A leucine on one helix of the target lay beneath the starting nanobody's CDR2 loop, with three side chains resting against it. The target was an antibiotic biosynthesis monooxygenase domain protein from Syntrophotalea, and the site ran from its helices across to a neighboring strand. The structures and binding effects here, however believable, were all computed and never measured.

Target sequence: MALTVVAKFVAKAGKEEELKKEFLERIEPTRAEPGCISYELHQDIDNPAIMVFLENWKSKEDLEKHLAMPYLQSLLGLVGDMCAEPPEIRMATKIA

Starting nanobody: EVQLVESGGGLVQAGGSLRLSCVASGIDISASQIAWYRQPPGNERDWVATIFYSITMYADSVKGRFTVSRDNAKNTLYLQMNSLEPEDTATYYCWDQNNEIWGQGTLVTVSS

The predicted pose of the binder on its target:
């Protein structure tokens, strides 16, 4: 069953471009994962510190494989340094 | 009716260690996004650490000293706190992001 993930990150003041660069480096490797249906990074239209991933995965197991990837683990290890708050991550199933 | 109950707080000397527990009911901690926060006396509640599947994330101020973990069989989240400093003095809380539920907190006092 396909799984939707919405992940919101808020960069610390002055870290917006650095954090965005780190995110962009993970786009291609993530999209290449067999379980990845789509993986799209968005930036809030008013606040450049706020960035949102909209993700679709073939299954929850495929998301778990993604979360275990070294390039994602290394990205999430930067959260304490680069983010003003912990990421907000929601998992959902499509109902309409 | 999600409940989170913290325990393990107490008085400890600087440089010491404590392990906090957060026992959950009404949710499956193995599939949950659960975090530790702390509130120093007279201050705002600060994020400490989060666990979500194979991911652990830490605030910069505790990285390398604190370790979050869980025991799925006991439905319990742990926070191992090493090399404690007086600035770590706070009430420590569990927070379940999905249900937006806080525990009651456990007080940690680090004396110099």
């Amino acid at each position: 069953m396909a799984l939707t993930v919405v992940a919101k990150f808020v960069a610390k003041a002055g870290k917006e471009e650095e954090l965005k660069k780190e995110f962009l480096e993970r786009i291609e490797p993530t999209r290449a994962e067999p379980g990845c249906i789509s993986y799209e990074l968005h930036q809030d239209i008013d606040n450049p510190a706020i960035m949102v991933f909209l993700e679709n995965w073939k299954s929850k197991e495929d998301l778990e494989k993604h979360l275990a990837m070294p390039y994602l683990q290394s990205l999430l290890g930067l959260v304490g340094d680069m983010c003003a708050e912990p990421p907000e991550i929601r998992m959902a199933t499509k109902i309409a | 009716e999600v409940q989170l109950v913290e325990s393990g707080g107490g008085l400890v000397q600087a440089g010491g260690s404590l392990r906090l527990s957060c026992v959950a009911s009404g949710i499956d901690i193995s599939a949950s996004q659960i975090a530790w926060y702390r509130q120093p006396p007279g201050n705002e509640r600060d994020w400490v650490a989060t666990i979500f599947y194979s991911i652990t994330m830490y605030a910069d101020s505790v990285k390398g000293r604190f370790t979050v973990s869980r025991d799925n069989a006991k439905n319990t989240l742990y926070l191992q706190m090493n090399s404690l400093e007086p600035e770590d003095t706070a009430t420590y809380y569990c927070w379940d992001q999905n249900n937006e539920i806080w525990g009651q907190g456990t007080l940690v006092t680090v004396s110099s």

Numbering runs sequentially along each chain, without an antibody scheme. That leucine was the target's Leu67. Every replacement below was in the binder, and the residues it touched were the target's.

The first trial changed isoleucine 29 to valine and alanine 31 to aspartate, both in CDR1. Ile29 had no steady contact, and Ala31 grazed the target's Lys60. The predicted outcome for binding was an improvement. Val29 stayed clear, while Asp31 formed a salt bridge with Lys60 that probably outweighed having the like-charged Glu64 nearby. Both replacements were kept.

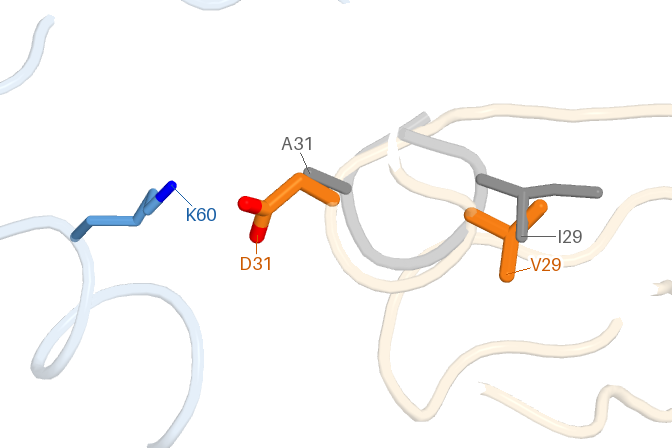
Isoleucine 29 to valine and alanine 31 to aspartate near Lys60, with old side chains gray, new ones orange and target residues blue. Throughout, dashed lines are the polar contacts of just the one model drawn; the description keeps to bonds found in a majority of the models.

The second trial combined serine 54 to leucine in CDR2 with glutamine 97 to phenylalanine and glutamate 100 to lysine in CDR3. Ser54 had hydrogen-bonded to Gln73 and the Leu67 backbone, Gln97 had skimmed the strand, and Glu100 had paired with Arg90. Afterward, the binder showed a large loss in predicted affinity. Leu54 reached Glu64 and Phe97 reached Pro86, but Lys100 found no partner. The lost polar contacts may have contributed.

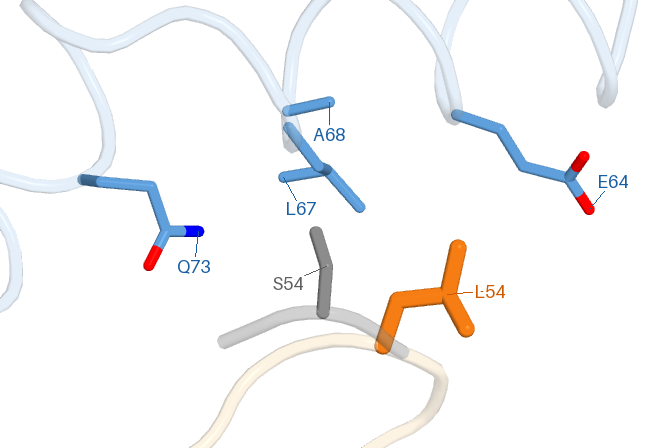
Serine 54 to leucine, with the target's Glu64, Leu67, Ala68 and Gln73.

Repeating just serine 54 to leucine and glutamine 97 to phenylalanine, from the same starting contacts, left the modelled hold much looser than in the best design so far. Leu54 lay against Ala68, and Phe97 made only glancing contact. The previous loss therefore did not require Lys100. Both trials pulled the binder's Phe52 off Leu67, a possible shared cause.

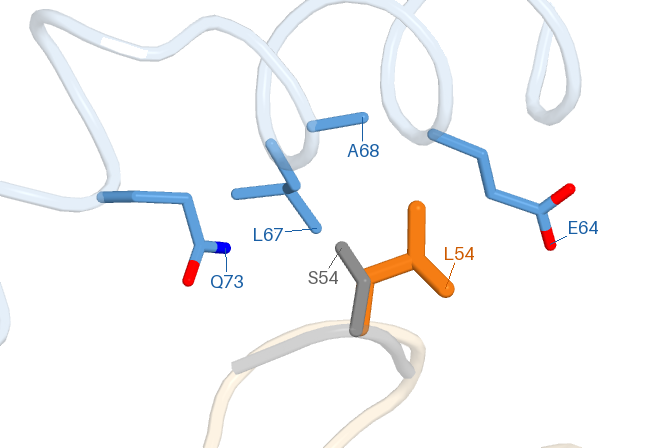
Serine 54 to leucine beside the target's Glu64, Leu67, Ala68 and Gln73.

Next came phenylalanine 52 to leucine, tyrosine 53 to serine and isoleucine 55 to valine. All had touched Leu67, with Phe52 also on Ile89 and Met91, Tyr53 on Glu64 and Met91, and Ile55 on Leu76. The computed outcome was essentially no change. Leu52 and Val55 retained their partners, perhaps offsetting Ser53's faint contact. None was carried forward.

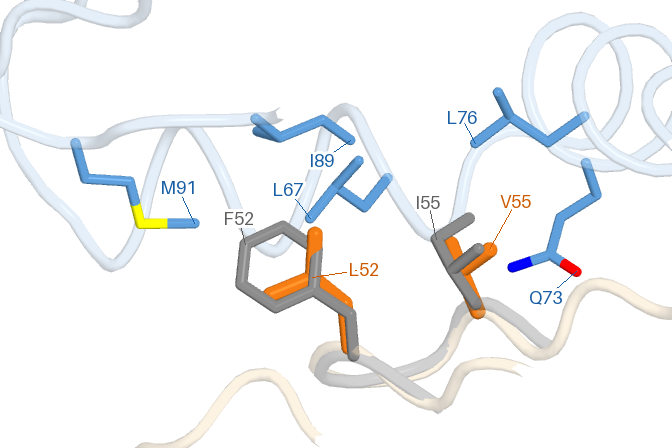
Phenylalanine 52 to leucine and isoleucine 55 to valine, around the target's Leu67, Leu76, Ile89 and Met91.

The fifth trial revisited the two helix contacts, with tyrosine 53 to leucine and isoleucine 55 to phenylalanine, and changed the loosely engaged glutamine 97 to leucine. Predicted affinity fell far below the best design so far. Leu53 added Lys60 and Leu63, and Leu97 met Glu88, but the binder's Ser54 lost backbone hydrogen bonds. Phe55 gained no new partner and may have crowded the loop.

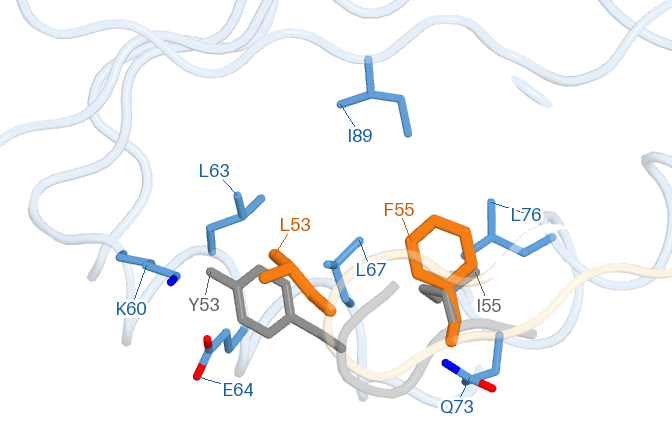
Tyrosine 53 to leucine and isoleucine 55 to phenylalanine, near the target's Leu63, Leu67 and Leu76.

Changing tyrosine 53 to leucine, serine 54 to leucine and isoleucine 55 to alanine, all previously in contact with Leu67, left the modelled hold tighter. Leu53 covered Leu63, Glu64, Leu67 and Met91, Leu54 leaned on Glu64, and Ala55 still touched Leu67. Both leucines had appeared in losing designs, so the small alanine may have given them room. All three were kept.

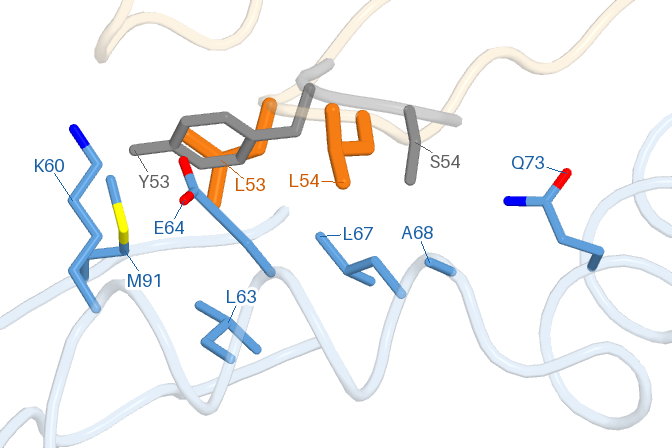
Tyrosine 53 to leucine and serine 54 to leucine, with the target's Leu63, Glu64, Leu67 and Met91.

The seventh trial changed leucine 53 to valine on that patch, methionine 57 to tyrosine and alanine 59 to glycine. Met57 had rested on Leu76, Val79 and Pro87, and Ala59 had brushed Gly80. The expected outcome for binding was a decline. Val53 lost Leu63 and Tyr57 lost Leu76, suggesting poorer cover of the nonpolar surface.

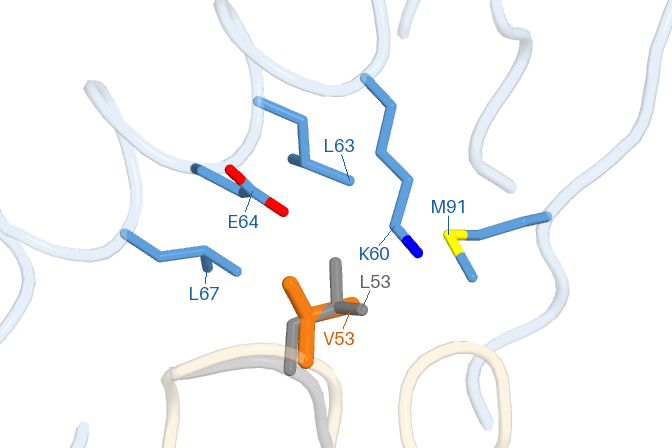
Leucine 53 to valine, with the target's Lys60, Leu63, Glu64, Leu67 and Met91.

Another trial made serine 30 to proline, phenylalanine 52 to alanine and leucine 54 to tyrosine. Ser30 had grazed Lys60, Phe52 had bridged helix and strand, and Leu54 had touched Glu64. The binder then showed a steep drop in computed affinity. Pro30 and Tyr54 kept similar contacts, but Ala52 hardly reached Leu67 or Ile89, probably leaving a gap.

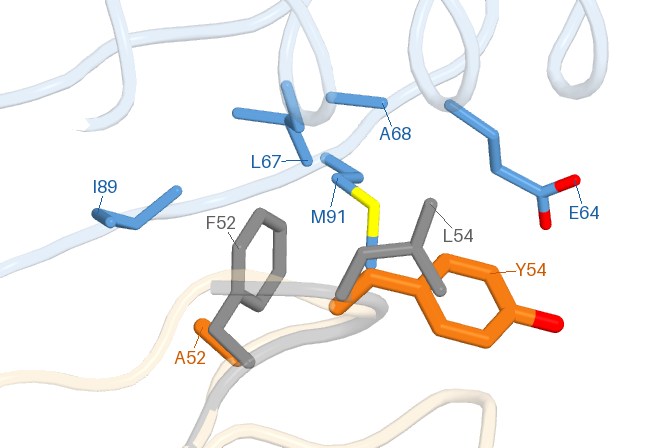
Phenylalanine 52 to alanine and leucine 54 to tyrosine, near the target's Glu64, Leu67, Ile89 and Met91.

Leucine 53 to tyrosine, over Leu63 and Leu67, together with methionine 57 to isoleucine, over Leu76 and Val79, left the predicted hold much looser. Both positions retained their partners, but the binder's framework Trp47 lost Val79 and its Gln33 lost a hydrogen bond to Pro87. The new shapes may have shifted how the nanobody sat.

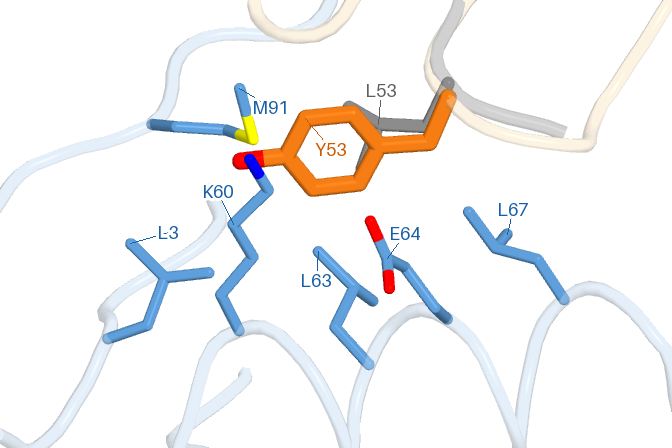
Leucine 53 to tyrosine among the target's Lys60, Leu63, Glu64, Leu67 and Met91.

The tenth trial took those same positions, with leucine 53 to serine and methionine 57 to phenylalanine, and added leucine 54 to methionine beside Glu64. The modelled outcome was a large decline. Met54 added Leu67 and Phe57 added Ile89, but Ser53 nearly let go, and the binder's Trp47 and Asn98 lost Val79 and Arg90, respectively. Local gains apparently came at a wider cost.

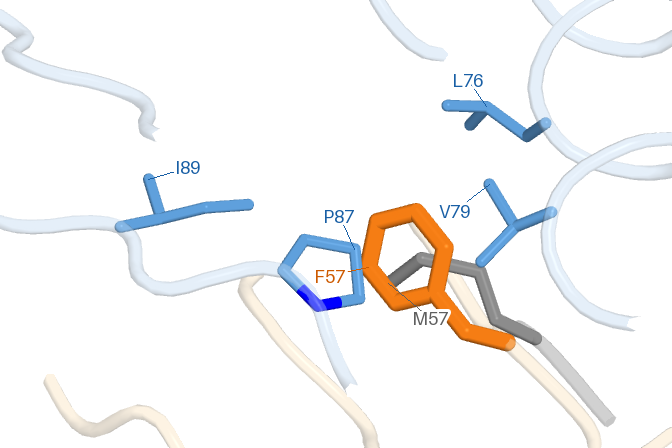
Methionine 57 to phenylalanine, with the target's Leu76, Val79, Pro87 and Ile89.

After leucine 53 to tryptophan and alanine 55 to phenylalanine, both formerly against Leu67, the binder showed a large loss in expected affinity. Each ring touched more of the target, yet the binder's Phe52 left Leu67 and its Gln33 left Ile89. The extra bulk probably displaced these neighbors.

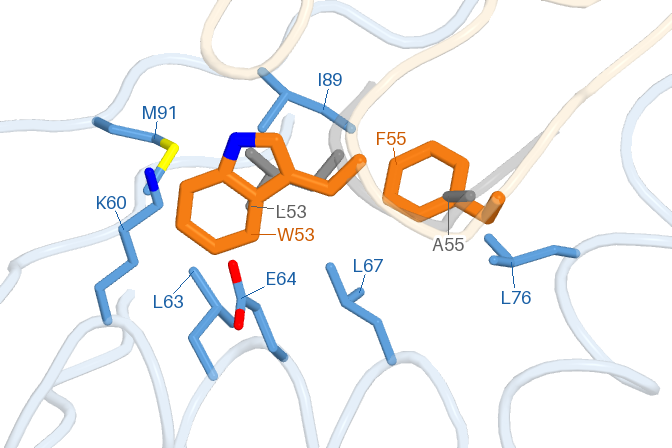
Leucine 53 to tryptophan and alanine 55 to phenylalanine, near the target's Leu63, Leu67, Leu76 and Ile89.

The next trial made isoleucine 34 to leucine, glutamine 97 to phenylalanine and glutamate 100 to lysine. Gln97 now lay against Glu88, while the other two had no steady partner. This left the predicted hold tighter than in the best design so far. Leu34 made no contact, Phe97 covered Pro86 and Glu88, and Lys100 formed a salt bridge with Glu88. That pair had been part of a loss in the second trial, so the reshaped CDR2 or Leu34 may have positioned it differently. All three were kept.

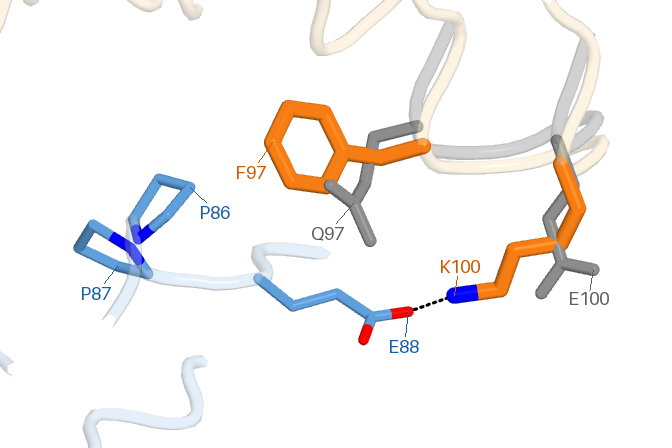
Glutamine 97 to phenylalanine and glutamate 100 to lysine, with the target's Pro86, Pro87 and Glu88.

The thirteenth trial changed phenylalanine 52 to glutamate and asparagine 98 to threonine. Phe52 by then touched Leu63, Leu67, Ile89 and Met91, and Asn98 held Arg90. The computed outcome was a sharp decline. Thr98 still bonded to Arg90, but Glu52 retained only Ile89. A charge probably suited this greasy patch poorly.

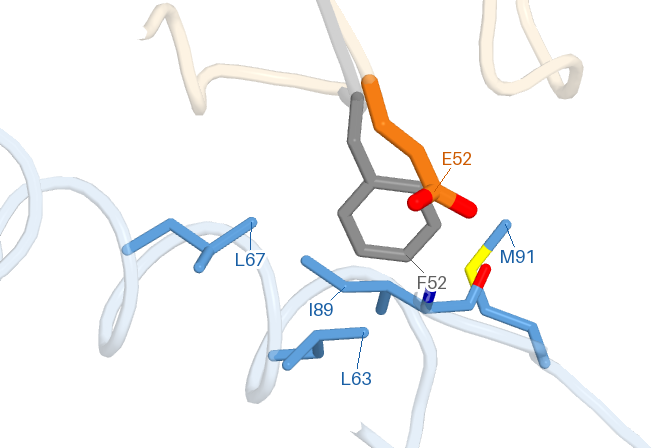
Phenylalanine 52 to glutamate, with the target's Leu63, Leu67, Ile89 and Met91.

After leucine 53 to phenylalanine on the helix patch, and threonine 56 to aspartate at the fringe of Leu76, predicted affinity fell. Phe53 added Lys60 and Asp56 remained peripheral, while the binder's Leu54 moved from Glu64 to Ala68. The contacts did not clearly explain the loss.

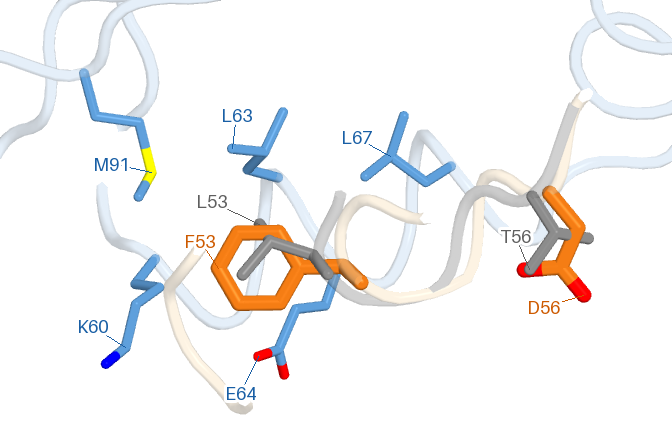
Leucine 53 to phenylalanine and threonine 56 to aspartate, near the target's Lys60, Leu63, Glu64 and Leu67.

Glutamine 33 to alanine came with phenylalanine 52 to tyrosine and alanine 59 to valine. Gln33 had bonded to the Pro87 and Ile89 backbone, Phe52 had filled the nonpolar patch, and Ala59 had skimmed Gly80. The modelled hold became much looser. Val59 added nothing, Tyr52 lost Leu63, and Ala33 could not supply the hydrogen bonds, a likely part of the cost.

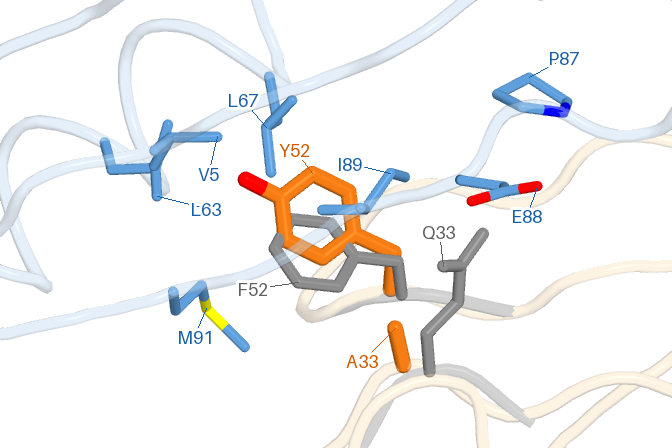
Glutamine 33 to alanine and phenylalanine 52 to tyrosine, near the target's Leu63, Leu67, Pro87 and Ile89.

The sixteenth trial changed methionine 57 to arginine, over Leu76, Val79 and Pro87, and tyrosine 58 to proline, at the edge of Gly80. The expected outcome was a large decline. Arg57 lost Pro87, Pro58 had no steady contact, and the binder's Trp47 and Asp60 lost packing. Either a charge on nonpolar ground or a proline-distorted backbone could have been responsible.

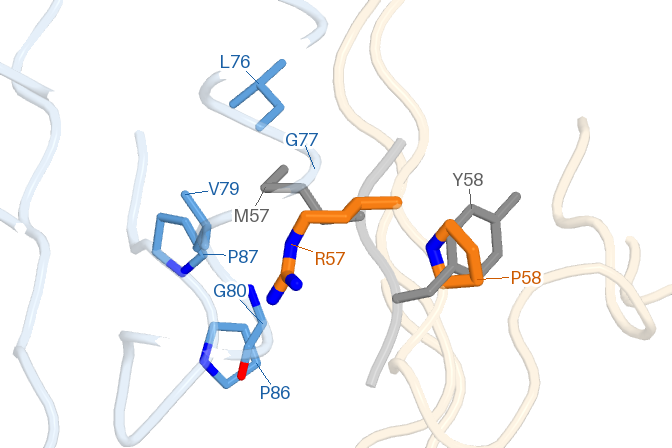
Methionine 57 to arginine and tyrosine 58 to proline, with the target's Leu76, Val79, Gly80 and Pro87.

After phenylalanine 52 to leucine, leucine 53 to isoleucine and leucine 54 to methionine, which together had covered the helix from Leu63 to Leu67, computed affinity dropped heavily. The complex could not be modelled reliably, so no contacts explained why, though Leu52 had been tolerated in an earlier setting.

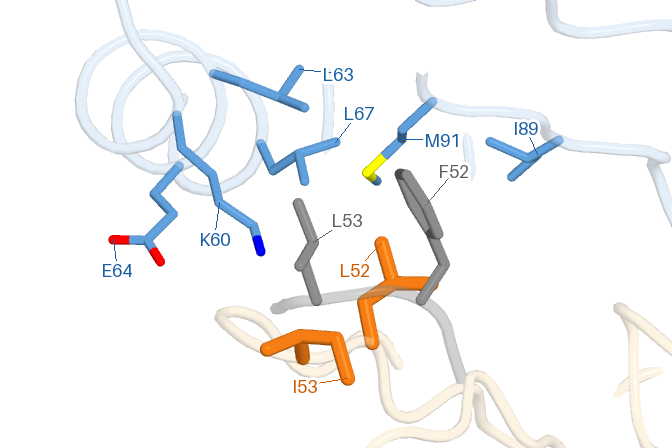
Phenylalanine 52 to leucine and leucine 53 to isoleucine, near the target's Leu63, Leu67, Ile89 and Met91.

Phenylalanine 52 to histidine and leucine 53 to aspartate, both formerly on Leu63, Leu67 and Met91, left the predicted hold far looser. Again no trustworthy arrangement emerged. Polar groups on this nonpolar surface, with aspartate near the target's Glu64, were a plausible cause.

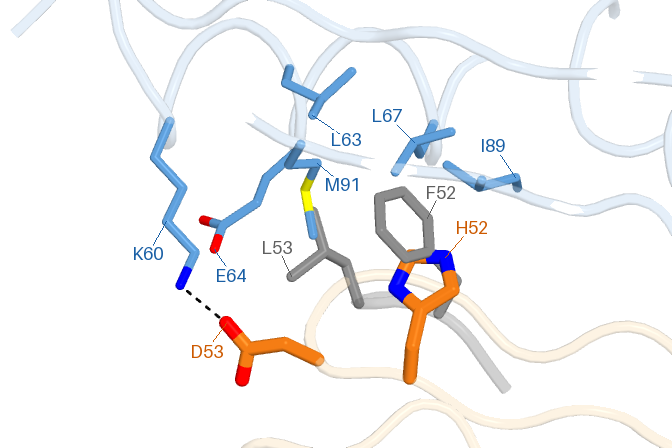
Phenylalanine 52 to histidine and leucine 53 to aspartate, near the target's Leu63, Glu64, Leu67 and Met91.

The best design overall came from the twelfth trial and carried the replacements of the first and sixth as well. It had a confidently modelled interface and was predicted to bind far better than the start.

Final nanobody: EVQLVESGGGLVQAGGSLRLSCVASGIDVSDSQLAWYRQPPGNERDWVATIFLLATMYADSVKGRFTVSRDNAKNTLYLQMNSLEPEDTATYYCWDFNNKIWGQGTLVTVSS

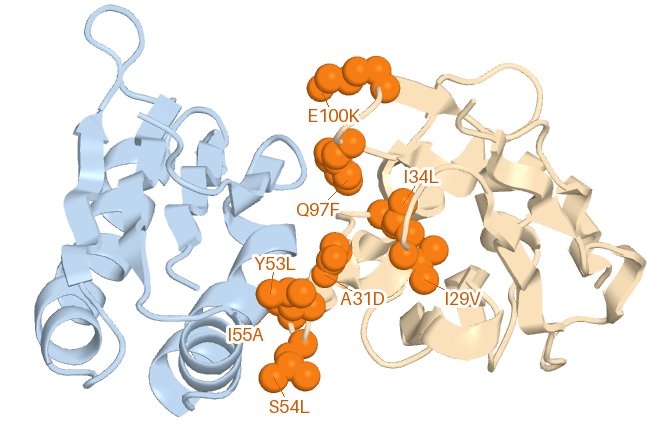
The final complex, with the target pale blue, the binder pale orange and side chains that differ from the start as orange spheres.

The predictions favored a nonpolar center on the target's Leu63, Leu67, Ile89 and Met91, supplied by the binder's Phe52 and Leu53, with Leu54 alongside and a small residue at 55. The binder's flexible Met57 and Trp47 covered the patch around Val79, Gln33 hydrogen-bonded to the backbone of Pro87 and Ile89, and Asn98 held Arg90. At the rim, the favored design paired Asp31 with the target's Lys60 and Lys100 with its Glu88, and laid Phe97 over Pro86.

Designs with charges at 52, 53 or 57, an alanine at 52 or a bulky ring at 55 all fared worse. Because replacements came in groups, these preferences belonged to combinations, and the predictions favored side chains that fitted with their neighbors over ones that simply touched more of the target.